The target is a DUF3168 domain-containing protein from Robiginitomaculaceae.

Target sequence: MSDADQIQSVAKAIHTALTNDISIQSLLGNSPRLYDHVPEDPIYPYLSYGDMRSTDVGGDNRPMTSHALSLHIWSRYSGRAEIMQCLAAVIDALESETFILTDANLVSANILYTDHFRAPDGRTLHGLIRVNITTHSLEEA

Starting minibinder sequence: SDGEILEKLYMKAVRKVDFRELRELFESGNMRAYIEMIIEGAERWLREEGTDEDREKYAEYIAKAREIVKKYQ

Structure prediction before any mutation:
């Protein structure tokens, strides 16, 4: 199993889990506004994907990979209710047992931290979720 | 406005810089370093991911942000 195959499988599983979540569809639209490359003048609220970094954390006899990903949510609702609802919905989706990985077994999915904060324009709220997904390779059989 | 210029760059910069470091600069009141980190992040985004159209469009925003940062010396 290549590291590239695991990274792609994790990214696809995250995208699929968010796309199919009813709360996310209610908040971010249906099909939901989940962007790797954000369009010009996007409709708010939306989610954009941040970097993903993968690191070996297991030993030779049990190889495990840690995948760290940032998710960014952008809201222009008056007040914090919308961004807080979006953050909660994403966290719930990522902690759901519905992740399906094709090239690795899911060991854990952990929210490392969440935060939100006013962007420089003074009216946009920026939400951040840092997620760790730990996997191990499928056994050859 | 100055905030709107900075936000255009901010949205690109957060793909490249450490958000916790950026937030710490803002919360400590080091606005010069905060804005400089936004500019550096946006410039890195342009080098690594930007098209020729992006470079032309964002060159003006970066120039304006460099004028803004001078207000915080």
């Amino acid at each position: 199993m290549s590291d590239a195959d695991q990274i792609q499988s994790v990214a696809k599983a995250i995208h699929t889990a968010l796309t199919n979540d009813i709360s996310i569809q209610s908040l971010l639209g249906n099909s939901p506004r989940l962007y790797d490359h954000v369009p010009e003048d996007p409709i708010y609220p939306y989610l954009s994907y941040g970097d993903m970094r993968s690191t070996d954390v297991g030993g030779d006899n049990r190889p495990m990979t840690s995948h760290a990903l940032s998710l960014h949510i952008w809201s222009r609702y008056s007040g914090r209710a919308e961004i807080m609802q979006c953050l909660a919905a994403v966290i719930d989706a990522l902690e759901s047992e519905t992740f399906i990985l094709t090239d690795a077994n899911l060991v854990s999915a952990n929210i490392l931290y969440t935060d939100h904060f006013r962007a420089p324009d003074g009216r946009t709220l920026h939400g951040l979720i840092r997620v760790n997904i730990t996997t191990h390779s499928l056994e050859e059989a | 406005s100055d905030g709107e210029i900075l936000e255009k760059l901010y949205m690109k910069a957060v793909r490249k810089v450490d958000f916790r470091e950026l937030r710490e600069l803002f919360e400590s009141g080091n606005m010069r370093a905060y804005i400089e980190m936004i500019i550096e992040g946006a410039e890195r985004w342009l080098r690594e991911e930007g098209t020729d159209e992006d470079r032309e469009k964002y060159a003006e925003y970066i120039a304006k942000a460099r004028e803004i940062v001078k207000k915080y010396q």

All structures and binding effects described here were predicted by computation, and none was measured.

The first design carried E7K, in helix 1 of the binder, and predicted binding was much stronger. E7 had hydrogen-bonded to target T124 but lay against target D121, another negative charge. K7 touched both residues and formed a hydrogen bond to target Y44. Relief of the repulsion and the new bond probably outweighed two fresh like-charge pairings, K7 near target R76 and binder E4 near D121. This design became the parent sequence.

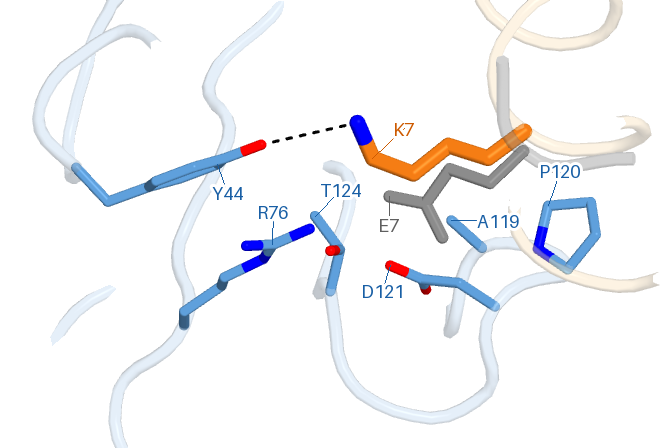
E7K, with the old side chain in gray, the new one in orange, and target residues including Y44, R76, D121 and T124 in blue. Only one of the repeated predictions is pictured each time, with dashes for its possible hydrogen bonds; the text counts only contacts that most of the models share.

With M11F, also in helix 1, predicted affinity fell sharply. Both methionine and phenylalanine rested against target W74, while binder K7 lost its contact with target T124 and gained a salt bridge to target D121. A rigid ring may fit beside W74 less well than a flexible chain, though the contacts did not explain the size of the loss.

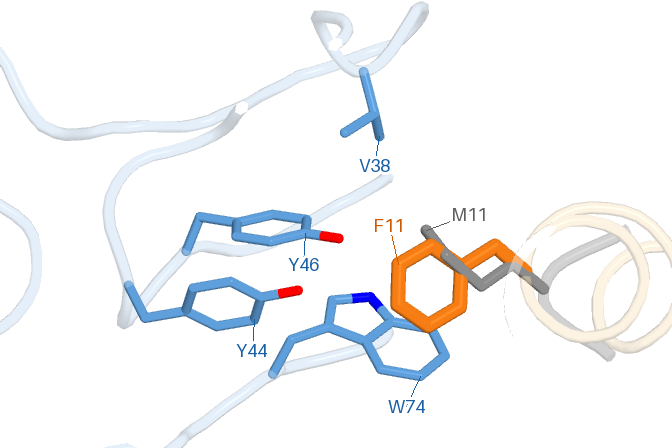
M11F beside target V38, Y44, Y46 and W74.

V14S, in helix 1, was predicted to weaken binding. Valine had sat against target H72 and H126, whereas serine only grazed these rings and target W74. Binder F19, R20 and F26 also lost contacts with target D115, Y113 and F117, respectively. A small polar side chain probably covered this aromatic patch too poorly.

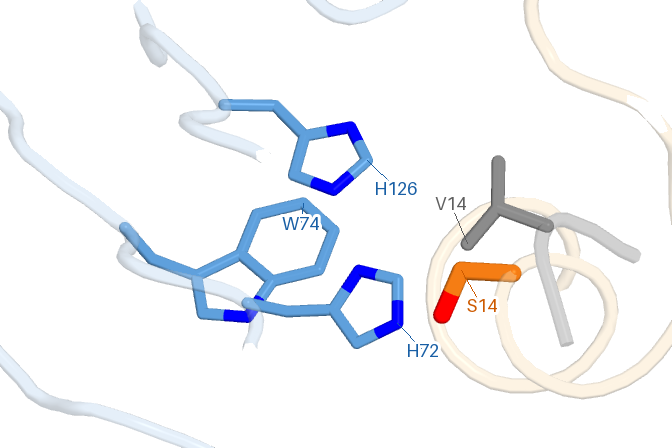
V14S with target H72, W74 and H126.

The helix 1 mutation Y10M was predicted to be highly damaging. Tyrosine had lain against target W74, A119, P120 and H126 and hydrogen-bonded to H126. With methionine, which has neither a ring nor a hydroxyl, the binder could not be placed reliably on the target.

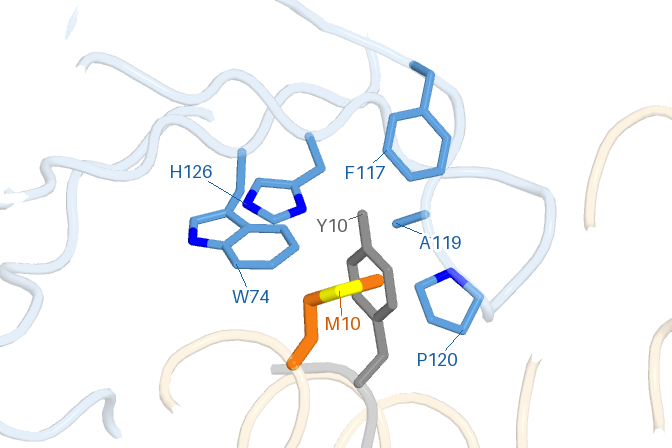
Y10M among target W74, A119, P120 and H126.

Predicted binding was reduced by R20Y, in helix 2. Tyrosine touched target Y113, as arginine had, and binder V14 picked up a contact with target W74. These contacts offered no clear reason for the decline.

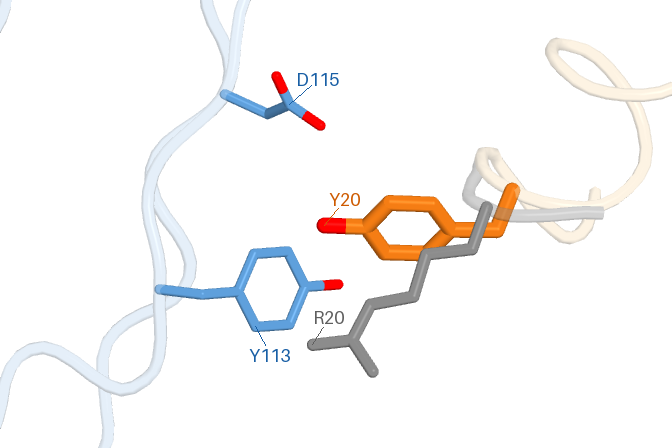
R20Y near target Y113 and D115.

G3A added a methyl group early in helix 1, and predicted binding was much weaker. Glycine and alanine both only brushed target P120 and D121, but binder K7 lost its contact with target T124. There may be little room for a side chain beside this target loop, although such light contacts could not establish that.

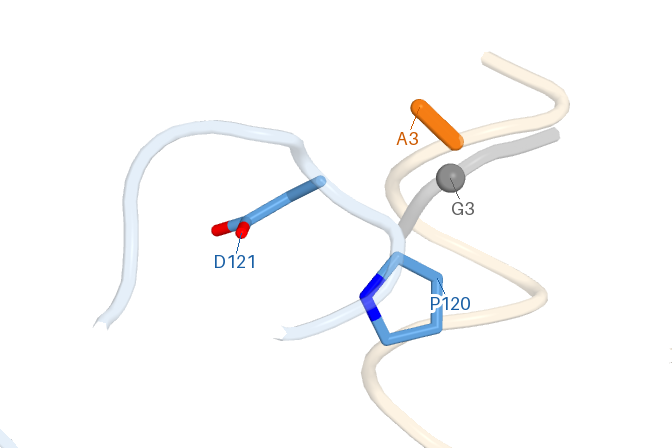
G3A next to target P120 and D121.

G3Y, at the same position, was predicted to weaken binding greatly. Where glycine had made glancing contact with target P120 and D121, tyrosine left the binder without a dependable modelled position. Together with the alanine result, this suggested that close approach to the loop favors having no side chain here.

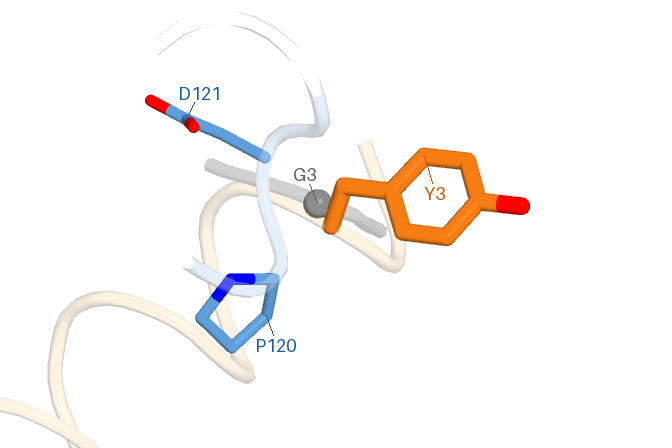
G3Y with target P120 and D121.

Predicted affinity fell with R15F, in the loop after helix 1. Arginine had touched target G50, hydrogen-bonded to the backbone of target Y49 and formed a salt bridge with target D51. Phenylalanine lay against target G50 and H72 but could make neither polar interaction, and the ring apparently did not compensate.

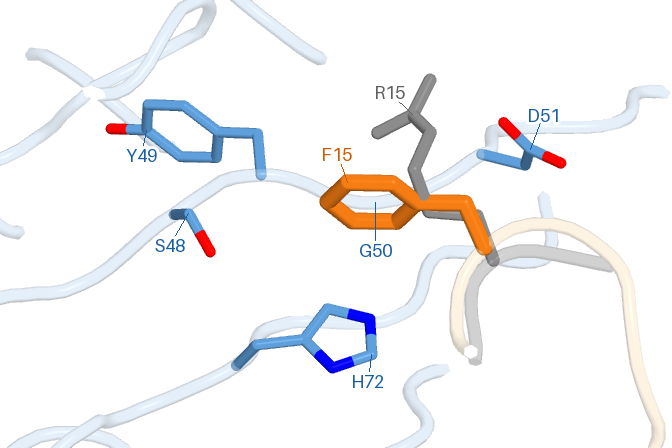
R15F alongside target Y49, G50, D51 and H72.

Y10V greatly reduced predicted binding, and no trustworthy arrangement of the complex emerged. A short, branched valine probably could not span the space between target W74 and P120 as tyrosine had, and its side chain could not hydrogen-bond to target H126.

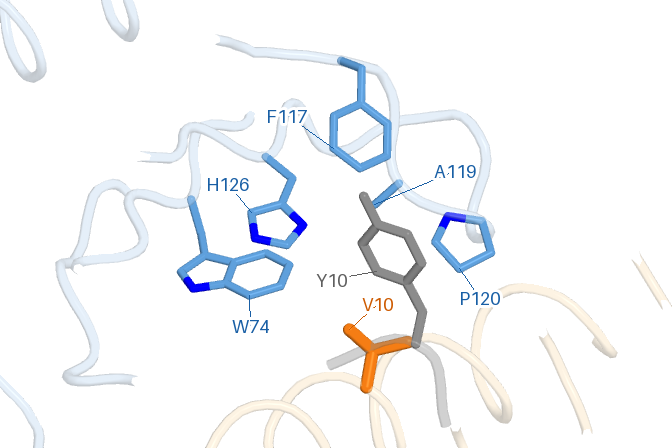
Y10V with target W74, A119, P120 and H126.

With F19M, in helix 2, predicted affinity rose substantially. Phenylalanine had contacted target Y113, D115, F117, H126 and L128, of which methionine kept only F117. Binder R23 gained a hydrogen bond to the backbone of target H116, while binder F26 lost contact with F117. The flexible methionine may have let helix 2 settle better against this target strand, despite touching less of it. The design, now E7K/F19M, became the parent sequence.

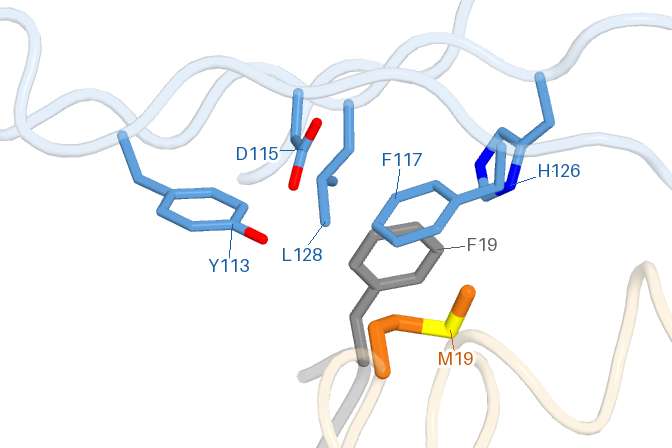
F19M among target Y113, D115, F117, H126 and L128.

M19H was predicted to be strongly damaging. Histidine reached target Y113 and L128 as well as F117, but binder R23 lost its bond to the backbone of target H116. That bond had also been absent with phenylalanine, so a ring at position 19 may hinder it. The polarity of histidine may also have been a poor match for these largely nonpolar neighbors.

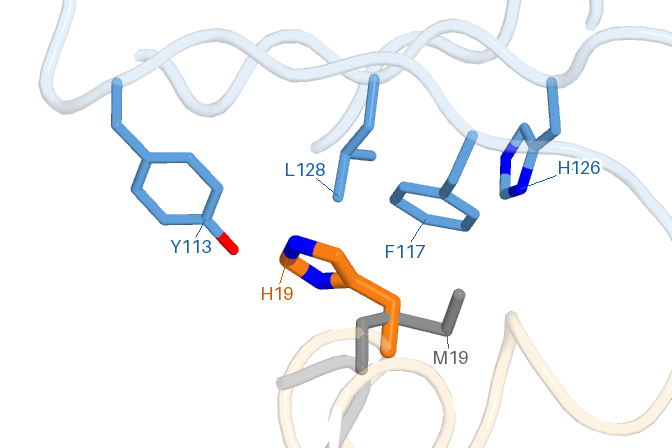
M19H beside target Y113, F117, H126 and L128.

Predicted binding was far weaker with Y10K, and the placement of the binder became uncertain. Lysine put a flexible, charged chain where the tyrosine ring had met target W74, A119, P120 and H126, a site that probably offers little to stabilize a charge.

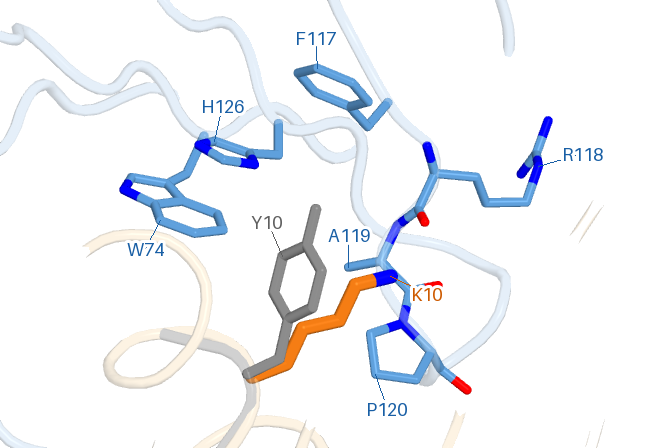
Y10K laid onto the pose of the parent sequence, with target W74, A119, P120 and H126.

R23A, in helix 2, reduced predicted binding. Alanine still touched target F117 but gave up arginine's salt bridge to target D115 and its hydrogen bond to the H116 backbone. The binder shifted, bringing its K7, M11 and V14 against target W74, H72 and L128, respectively. K7 lost its bond to target Y44, and binder E4 lost both a salt bridge to target R123 and its unfavorable closeness to target D121. R23 thus appeared to help orient the whole binder.

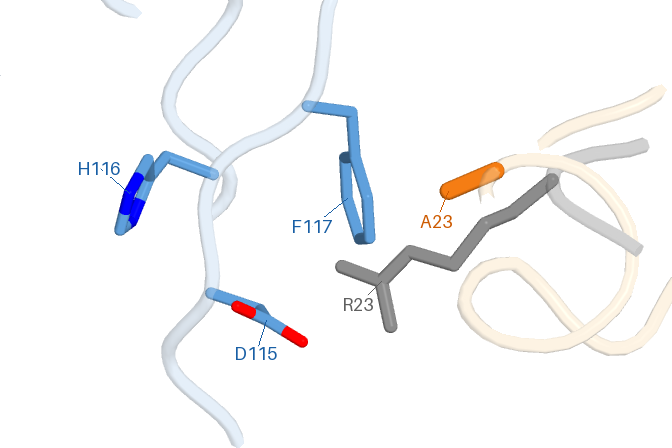
R23A with target D115, H116 and F117.

M11R was predicted to weaken binding. Arginine kept methionine's contact with target W74, while binder K7 exchanged its contact with target T124 for a salt bridge to target D121. The same exchange had accompanied M11F, suggesting that either larger side chain disturbed the seating of helix 1.

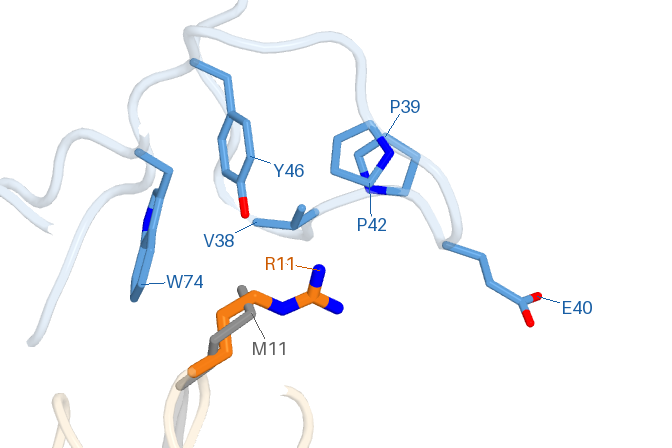
M11R near target V38, E40, Y46 and W74.

Y10M was tried again, now on the E7K/F19M parent sequence, and predicted affinity fell steeply. As before, the complex could not be modelled with confidence. The change in helix 2 evidently did not make up for losing the tyrosine's ring contacts and its bond to target H126.

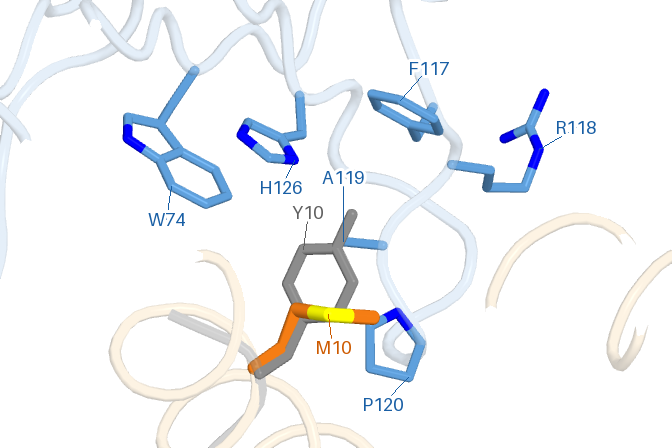
Y10M laid onto the pose of the parent sequence, with target W74, A119, P120 and H126.

R15D reversed a charge in the binder loop, and predicted binding was improved. Arginine's salt bridge to target D51 was lost, but aspartate nestled against target G50 and D51 and hydrogen-bonded to the D51 backbone and to target H72. These bonds from a short side chain seemingly outweighed the like charges of D15 near D51 and binder K16 near target R53. The design, E7K/R15D/F19M, became the parent sequence.

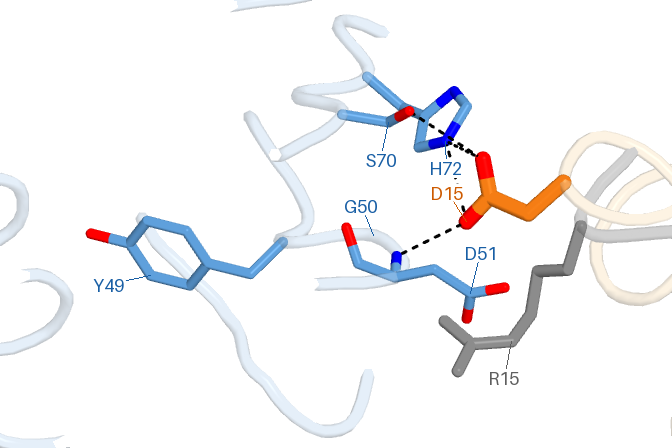
R15D alongside target G50, D51, S70 and H72.

Y10L made predicted binding much weaker. Leucine touched only target H126, without the hydrogen bond or tyrosine's reach to target W74, A119 and P120. Binder K7 gained a contact with W74 and a salt bridge to target D121, and binder M11 traded target V38 for H72. Binder V14 lost contact with H126, and binder D15 lost its bond to the backbone of target D51. Hydrophobic character alone therefore seemed insufficient at position 10.

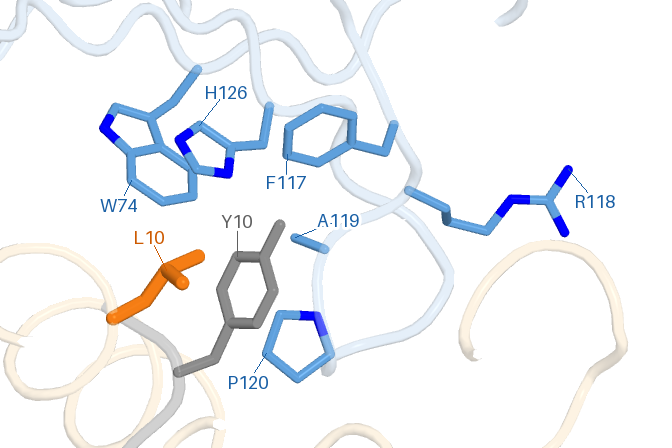
Y10L among target W74, A119, P120 and H126.

R20I was predicted to be tolerated, with no clear gain, and was not carried forward. Isoleucine leaned on target Y113 as arginine had. An aliphatic surface may be enough here, with or without a charge, whereas the tyrosine ring tried earlier may have fitted less well.

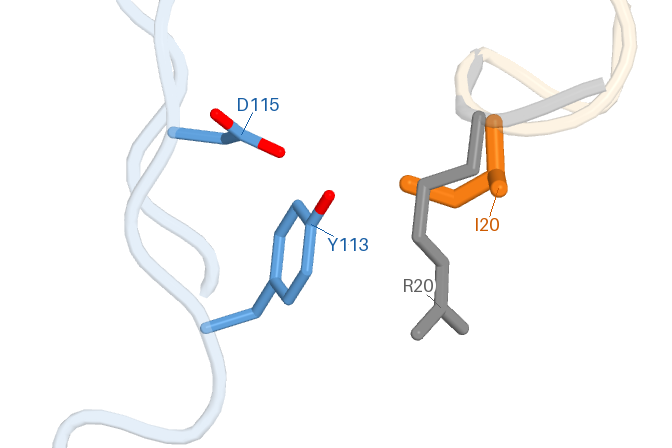
R20I next to target Y113 and D115.

S28A, in helix 2, left predicted binding essentially unchanged. Neither serine nor alanine made lasting contact with the target, which fitted the outcome, although binder D15 gained a packing contact with target H72. The parent sequence was retained.

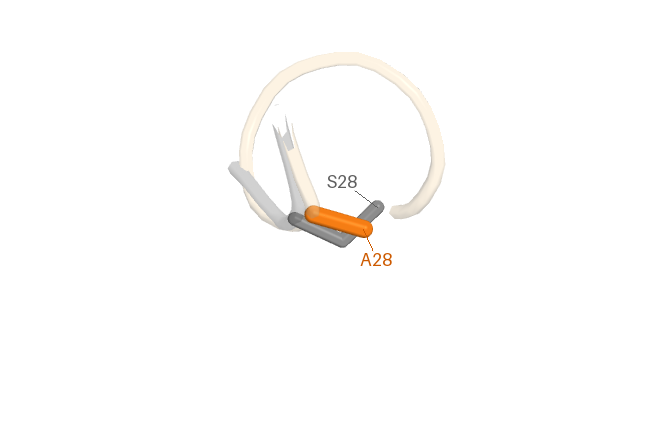
S28A, with no target residue close enough to be drawn.

The best design overall was E7K/R15D/F19M. Its predicted binding was far stronger than that of the starting sequence, and its interface was modelled with confidence.

Final sequence: SDGEILKKLYMKAVDKVDMRELRELFESGNMRAYIEMIIEGAERWLREEGTDEDREKYAEYIAKAREIVKKYQ

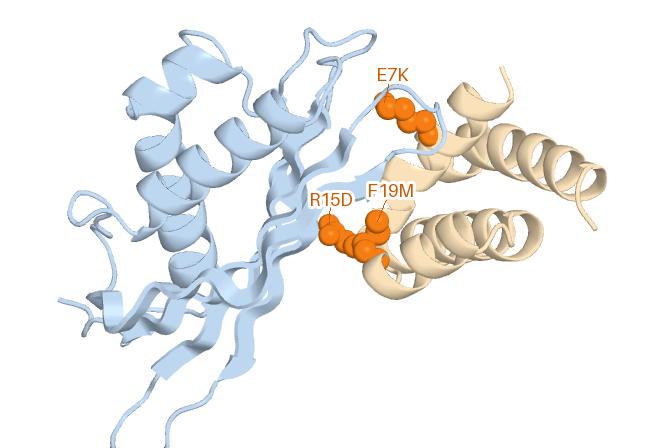
The final complex, with the target in pale blue, the binder in pale orange, and the side chains changed by E7K/R15D/F19M as orange spheres.

Against this target, the predictions favored an interface built around binder Y10, with its ring against target W74, A119, P120 and H126 and a hydrogen bond to H126. Methionine, valine, lysine and leucine there were all predicted to be highly damaging. Nearby, they favored moderately sized nonpolar side chains: methionine at binder position 11 against target V38 and W74, and valine at 14 against target H72 and H126. In helix 2, flexible methionine at 19 was preferred beside target F117, and either arginine or isoleucine served at 20 against target Y113.

Among the binder's polar positions, the predictions favored lysine over glutamate at 7, near target Y44 and D121; aspartate at 15, bonding to target H72 and the D51 backbone; and arginine at 23, engaging target D115 and the H116 backbone. They argued against adding a side chain at binder G3, placing aromatic rings at 11, 15, 19 or 20, using arginine at 11 or serine at 14, and trimming R23 to alanine. More contacts or an extra salt bridge did not reliably mean stronger predicted binding, and the fit of each side chain and its hydrogen bonds appeared to matter more.